# A nanobody against a phage head closure protein

The surface this nanobody covered was a patch of strands and adjoining loops, mixing charged, aromatic and aliphatic side chains. It belonged to a phage head closure protein from Epibacterium ulvae, of which our sequence may be just one domain.

The target sequence: MHLIERVEFHSPLEERDRLGGRKPRWNSEFPTRAAFQYLRGGEKVLAGRIAGTQTLIATIRKSDLSDGVENSWMMLDRATGKEYAIRGIEPNRDKPRQYLDILCETVT

The starting nanobody, 119 residues long: QVQLQESGGGLVQAGGSLRLSCAASGSISSFNYMGWYRQAPGKLRELVAAISKDGRTNYADSVKGRFTISRDNAKNTVYLQMNSLKAEDTAVYYCNAKDLTSTGLEYYWGQGTQVTVSS

Here is the predicted structure of the unmutated complex.
Amino acid sequence: MHLIERVEFHSPLEERDRLGGRKPRWNSEFPTRAAFQYLRGGEKVLAGRIAGTQTLIATIRKSDLSDGVENSWMMLDRATGKEYAIRGIEPNRDKPRQYLDILCETVT
Amino acid sequence: QVQLQESGGGLVQAGGSLRLSCAASGSISSFNYMGWYRQAPGKLRELVAAISKDGRTNYADSVKGRFTISRDNAKNTVYLQMNSLKAEDTAVYYCNAKDLTSTGLEYYWGQGTQVTVSS
Repeated sequence: MHLIERVEFHSPLEERDRLGGRKPRWNSEFPTRAAFQYLRGGEKVLAGRIAGTQTLIATIRKSDLSDGVENSWMMLDRATGKEYAIRGIEPNRDKPRQYLDILCETVT
Repeated sequence: QVQLQESGGGLVQAGGSLRLSCAASGSISSFNYMGWYRQAPGKLRELVAAISKDGRTNYADSVKGRFTISRDNAKNTVYLQMNSLKAEDTAVYYCNAKDLTSTGLEYYWGQGTQVTVSS
């Protein structure tokens, strides 16, 4: 498993600006390395394909920090600034004690 | 207060070119990421192109090879060169900047500029 992608996990935070408007923010929780598997023929995520989104599985190493990741969080690709919604979190099928598989979908 | 101002939109014939610019004011430092999103009527806003502070780029598949993003960090300005324009590129284009602070990720959006591609 080659964890070459640099990602950062963010938890949701809503904040108001000085004019009282809503200003969505993300709390930076932790950075980590990931392996991306792009789902080009994946039939389980049809809705994502229809919306013009990209879907991938991000595999990360299990840790005290990664055990806290929730579906409401966002994964940031630090190289490009791409943001991914988290659709599911499961133990890795091959090495469930060492890795998590995170189903991700691009957001706007 | 940070403000983003787009310019360069307009009406152009298919096959033509436009160059969008977006200047940020109210910030003394360069943003971690700048980019362009677009939204056509009845569609979700989608990423067109983004560029990091160190120059790494990302493009939507639909624009790759036709659009080029660049930035001038000293001017806090991002540019989008749009060539070989197609009718499906018609949308409101929004400038975006992202600032990764010690406490989180902050977003800034421009008001948008209309790009219309006629056949």

Every structure here was predicted, and every binding outcome was inferred from those models without any measurement. Numbering runs sequentially along each chain and follows no antibody scheme.

At the start, binder Y33 in CDR1 hydrogen-bonded to the backbone of target R78, while R56 and N58 in CDR2 lay against target A79, T80 and K82. In CDR3, K98 formed a salt bridge with target E83, E106 formed one with target R25, and L105 and Y107 rested on target W26.

A script chose the substitutions, always in the binder, and each step was compared with the running best.

## T101→S + G104→V

T101→S + G104→V gave a poorer predicted binder. In CDR3, T101 had made no consistent contact, and G104 had only grazed target R25 to S28. The variant could not be placed reliably on the target, and such sparse contacts did not explain why.

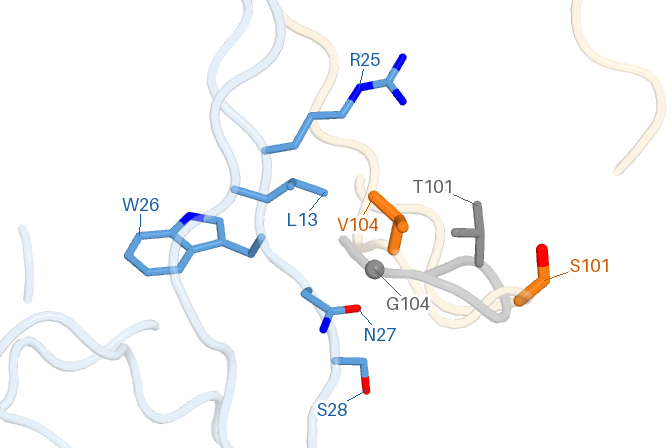
G104→V and T101→S near target R25 to S28, with old side chains gray, new ones orange and target residues blue. Each close-up shows one of several predicted models, with close polar atoms joined by dashes; the description keeps to bonds found in a majority of the models.

## L100→I + L105→N + Y108→E

Predicted binding was reduced by L100→I + L105→N + Y108→E, all in CDR3, and no dependable pose emerged. Only L105 had been firmly engaged, pairing backbones with target W26 and packing against it. Polar asparagine may have suited that aromatic surface badly, although the substitutions were not separated.

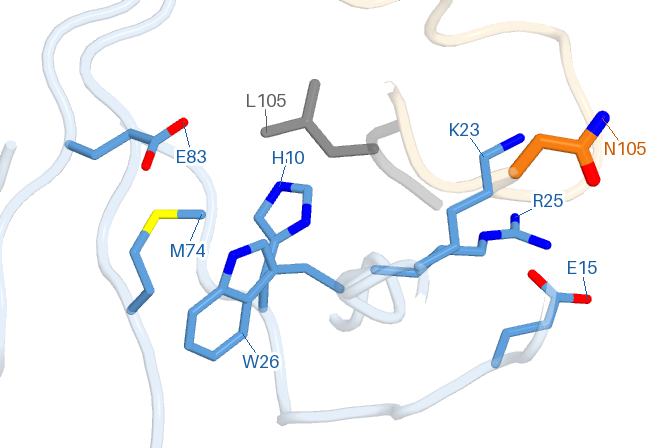
L105→N, laid onto the earlier pose, near target H10 and W26.

## R56→I + N58→W + Y107→I

R56→I + N58→W + Y107→I made a better predicted binder and became the running best. I56 only brushed target A79, and I107 gave up the tyrosine's hydrogen bonds to target W26 and E83. W58 offered a broader face to target T80 and K82. Elsewhere, binder K98 now packed against target E83, and L105 against target H10. The interface may have settled more snugly, but no single substitution could take the credit.

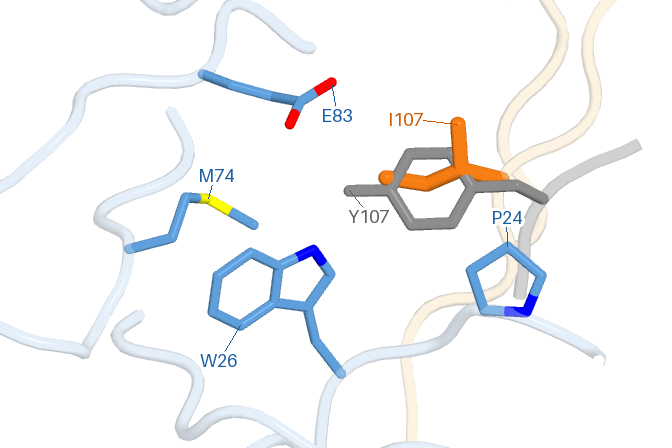
Y107→I beside target P24, W26 and E83.

## Y33→M + I56→Y + E106→Y

With Y33→M + I56→Y + E106→Y, predicted binding was greatly reduced and the pose became uncertain. Y33 had hydrogen-bonded to target R78 and covered T80 and G81, while E106 had paired with target R25. Methionine lacks the ring and hydroxyl, and tyrosine lacks the charge, so either loss could have mattered.

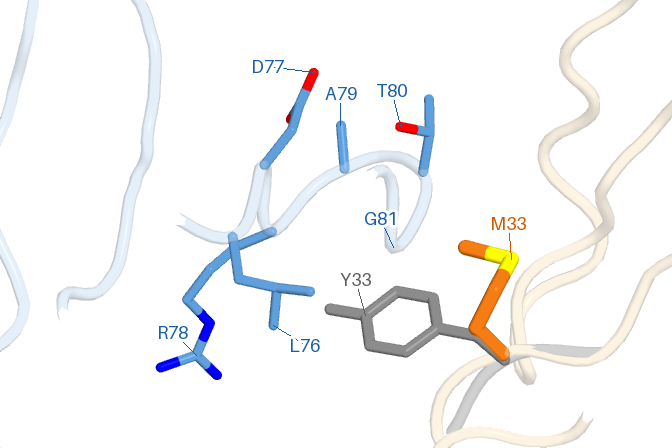
Y33→M, laid onto the earlier pose, beside target R78 to G81.

## W58→N + T103→D + G104→V

Predicted binding improved with W58→N + T103→D + G104→V, which became the running best. N58 still lay on target T80 and K82, and D103 kept the backbone pairing with target S28. New hydrogen bonds ran from the backbones of V104 and T101 to target S28, and between the backbones of I107 and target P24. Binder L100 also reached target R78. CDR3 seemed better aligned with the target strand, perhaps because valine favors an extended backbone.

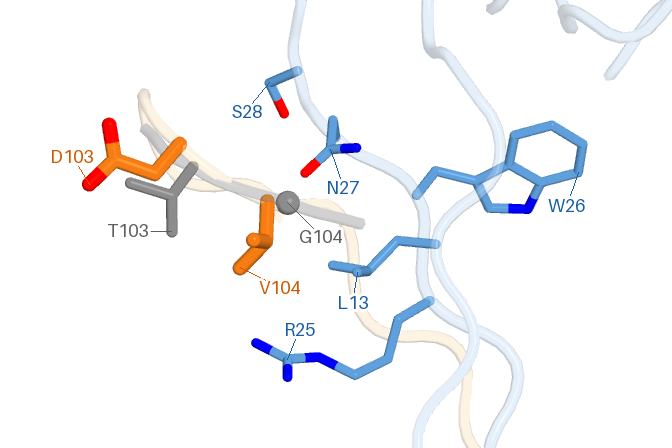
T103→D and G104→V near target W26, N27 and S28.

## S52→D + E106→R

S52→D + E106→R yielded a much poorer predicted binder, with no reliable placement. S52 in CDR2 had scarcely met target A79, but E106 had formed salt bridges with target K23 and R25. Arginine would put a positive charge beside those positive side chains, making repulsion a plausible cause.

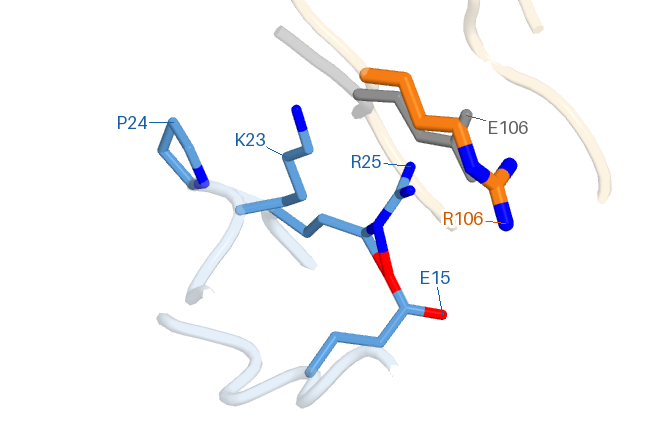
E106→R near target K23 and R25.

## Y33→L + S52→D + D103→V

Y33→L + S52→D + D103→V reduced predicted binding. L33 still covered target T80 and G81 but lost R78, D52 made no lasting contact, and V103 kept its backbone pairing. New contacts from binder L47, A50 and N58 around target A79 and T80 apparently did not compensate, and T101 and V104 lost their bonds to target S28. A pose survived with D52, which pointed toward E106→R as the larger problem in the previous step.

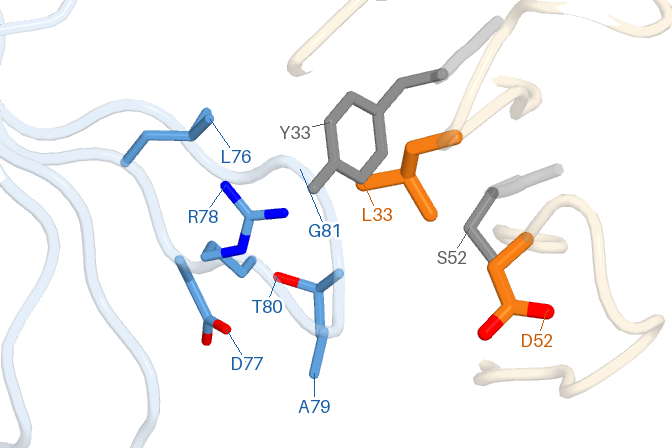
Y33→L and S52→D beside target R78 to G81.

## L100→N + L105→Y + Y108→F

Predicted binding fell sharply with L100→N + L105→Y + Y108→F, and the model found no convincing pose. The replaced residues had packed against target R78, against H10 and W26, and against K23, respectively. Asparagine offered less nonpolar surface, and tyrosine may have crowded the space that L105 had filled.

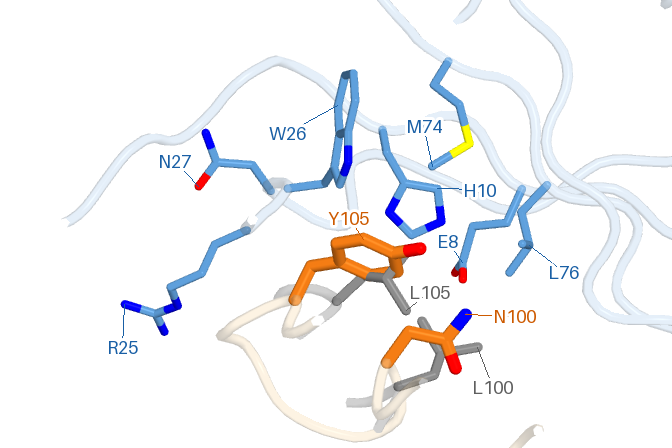
L105→Y and L100→N, laid onto the earlier pose, near target H10, W26 and L76.

## I56→V + S102→Y + D103→Y

I56→V + S102→Y + D103→Y left predicted binding essentially unchanged, and the running best stayed. Positions 56 and 102 still only skimmed target A79 and S28. Y103 paired with target S28 through its backbone, as aspartate had. Such a bond needs no particular side chain, which probably explained the tolerance.

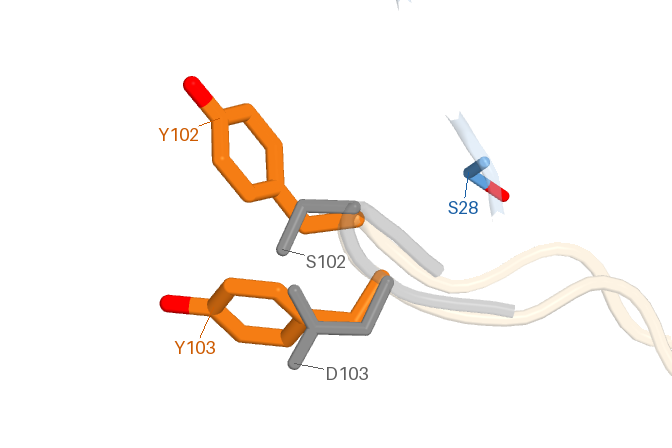
D103→Y and S102→Y near target S28.

## L100→P + D103→V

L100→P + D103→V was a far poorer predicted binder, lacking a trustworthy pose. V103 had already proved compatible with backbone pairing to target S28, so suspicion fell on proline. It removed the leucine that lay against target R78 and may have bent CDR3 out of shape.

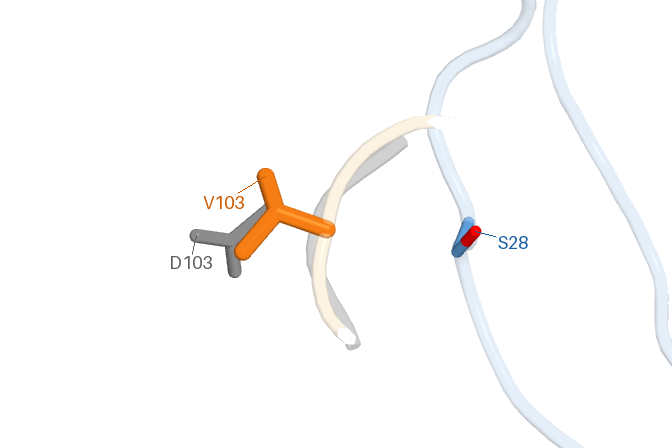
D103→V near target S28.

## K98→L + L100→M

K98→L + L100→M greatly reduced predicted binding and left the placement unresolved. K98 had packed against target E83 and formed a salt bridge with it. Leucine could not balance that charge, which looked more disruptive than putting methionine where L100 had met target R78.

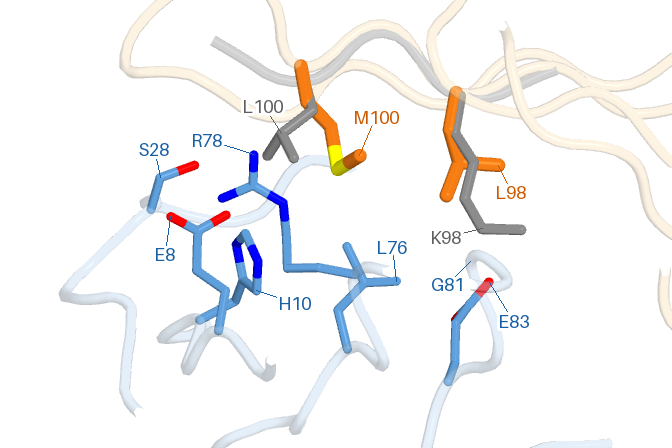
L100→M and K98→L, laid onto the earlier pose, near target L76, R78 and E83.

## I56→L + L100→F + L105→M

A much poorer predicted binder came from I56→L + L100→F + L105→M, with no credible pose. All the side chains stayed hydrophobic, so that property alone was evidently insufficient. Shape may have mattered where L100 had met target R78, or where L105 had fitted against target H10 and W26.

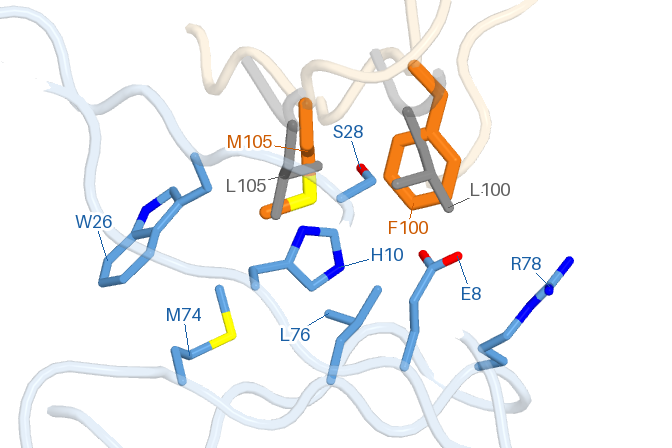
L105→M and L100→F near target H10, W26 and R78.

## E106→P + I107→P

After E106→P + I107→P, predicted binding was heavily reduced and no pose held. Proline at 106 removed the charge facing target K23 and R25. Proline also lacks a backbone NH and restricts the chain, so it probably disturbed the pairing between I107 and target P24.

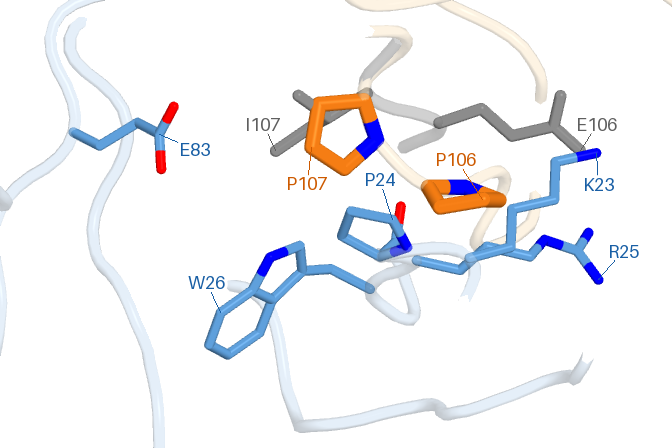
I107→P and E106→P, laid onto the earlier pose, along target K23 to W26.

## L100→M + E106→Q

L100→M + E106→Q was a poorer predicted binder. M100 packed against target L76 instead of R78. Neutral Q106 hydrogen-bonded to target P24 and R25 but could not form the salt bridges, and binder T101 and V104 lost their bonds to target S28. Hydrogen bonding seemed an incomplete replacement for charge. Because M100 allowed a pose here, K98→L became the likelier cause of the earlier large drop.

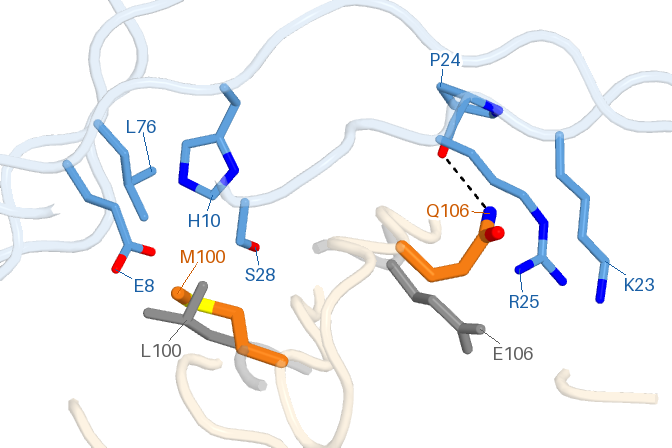
L100→M and E106→Q near target L76, K23 and R25.

## Y33→Q + V104→T + Y108→D

Predicted binding was much reduced by Y33→Q + V104→T + Y108→D, and the pose was indeterminate. Aromatic rings disappeared from beside target R78 to G81 and from beside target K23. Threonine resembles valine in shape and could in principle keep the backbone bond to target S28, so the lost rings were the more obvious suspects.

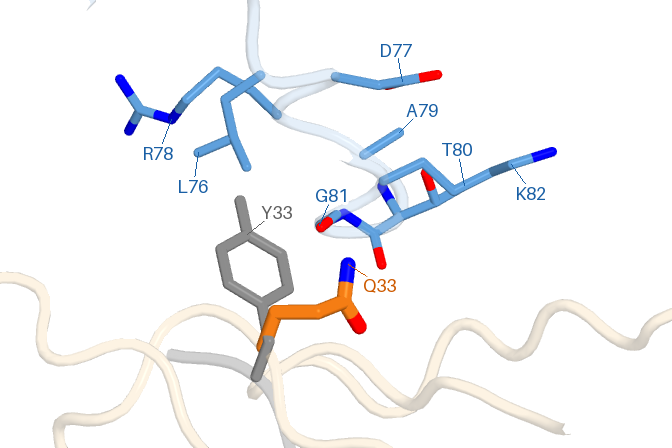
Y33→Q, laid onto the earlier pose, beside target R78 to G81.

## K98→H + L105→F

K98→H + L105→F produced a far poorer predicted binder that could not be positioned with confidence. Histidine is shorter than lysine and mostly neutral, a doubtful partner for target E83. Phenylalanine may also have been too bulky against target H10 and W26.

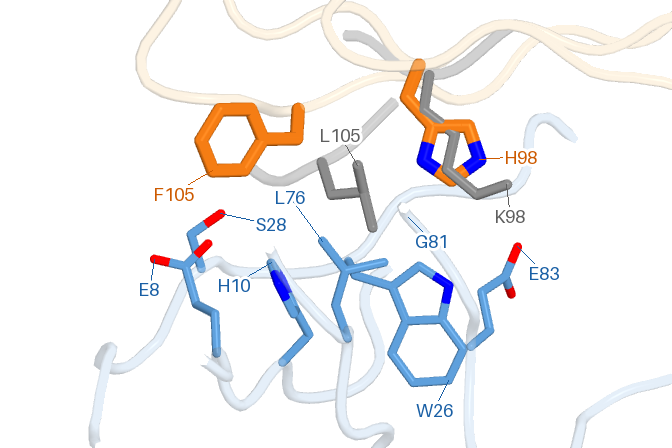
L105→F and K98→H, laid onto the earlier pose, near target H10, W26 and E83.

## I56→F + L100→P

I56→F + L100→P cut predicted binding severely, leaving no clear pose. I56 had been marginal beside target A79, whereas L100 had packed against target R78. This second large drop with proline at 100 supported a backbone problem, though phenylalanine could have contributed.

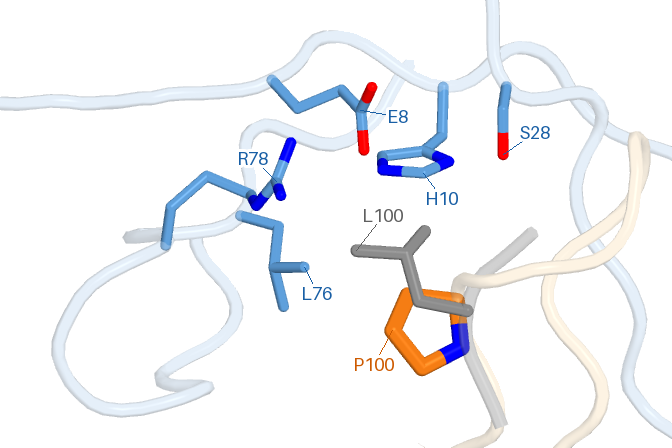
L100→P, laid onto the earlier pose, near target L76 and R78.

## N58→Q + E106→W

With N58→Q + E106→W, predicted binding was greatly reduced. Q58 gained a hydrogen bond to target T80 but let go of K82. W106 lay against target R25 without any salt bridge, and binder V104 now touched R25 too. The backbone bonds from T101 and V104 to target S28, and from I107 to target P24, disappeared. The glutamate may have been helping to hold the whole loop in register.

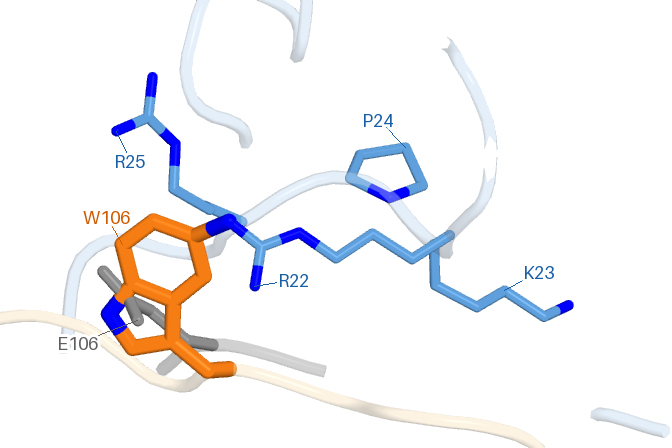
E106→W beside target K23 and R25.

## N58→W + D103→T

N58→W + D103→T gave a better predicted binder and became the running best. W58 packed against target T80 and K82, T103 kept the backbone pairing with target S28, and binder L100 lost contact with target R78. The contacts did not explain the gain, although tryptophan's larger surface was one possibility.

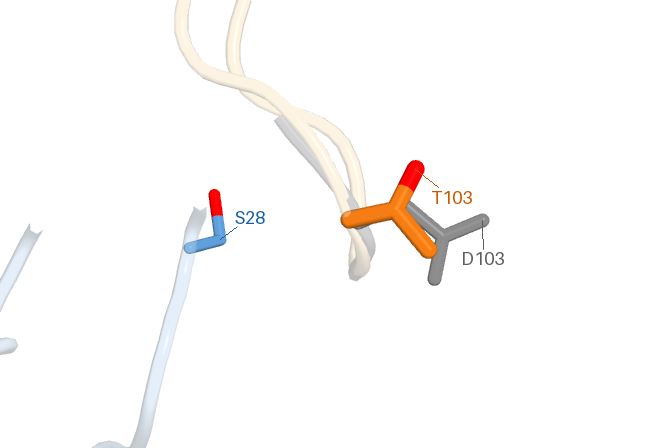
D103→T near target S28.

## What this target wants from a binder

That last design was the overall best: QVQLQESGGGLVQAGGSLRLSCAASGSISSFNYMGWYRQAPGKLRELVAAISKDGITWYADSVKGRFTISRDNAKNTVYLQMNSLKAEDTAVYYCNAKDLTSTVLEIYWGQGTQVTVSS

It carried R56→I + N58→W + G104→V + Y107→I and was a far better predicted binder than the start, with a moderately confident modelled interface.

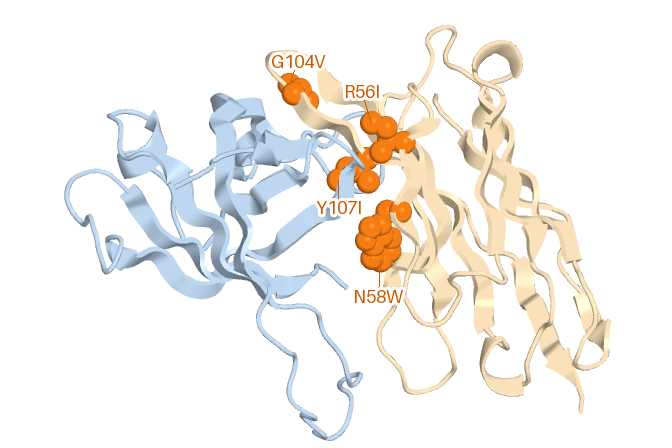
The final complex, with the target pale blue, the binder pale orange and side chains that differ from the start as orange spheres.

Only G104→V separated this design from the first improved one, so valine helped predicted binding in that background. Its poor showing in the first step may have reflected T101→S or the different surrounding residues.

The predictions favored a CDR3 whose backbone ran along target P24 to S28, hydrogen-bonding through binder positions 101, 103, 104, 105 and 107. They favored valine at 104, which ended up against target L13, and leucine at 105 against target H10 and W26. Complementary charges flanked this stretch, with binder K98 facing target E83 and binder E106 facing target K23 and R25.

Aromatic rings completed the favored interface: binder Y33 on target R78 to G81, W58 on target T80 and K82, and Y108 on target K23. Framework residues L44, R45 and L47 added packing against target T108 and K82. Binder positions 102 and 103 appeared tolerant, as did 56 for a small aliphatic change.

The predictions argued against removing or reversing either charge, putting proline at 100, 106 or 107, and replacing Y33, L100 or L105, even with another hydrophobic residue. Those warnings came from combined substitutions, so each remains an inference about modelled binding.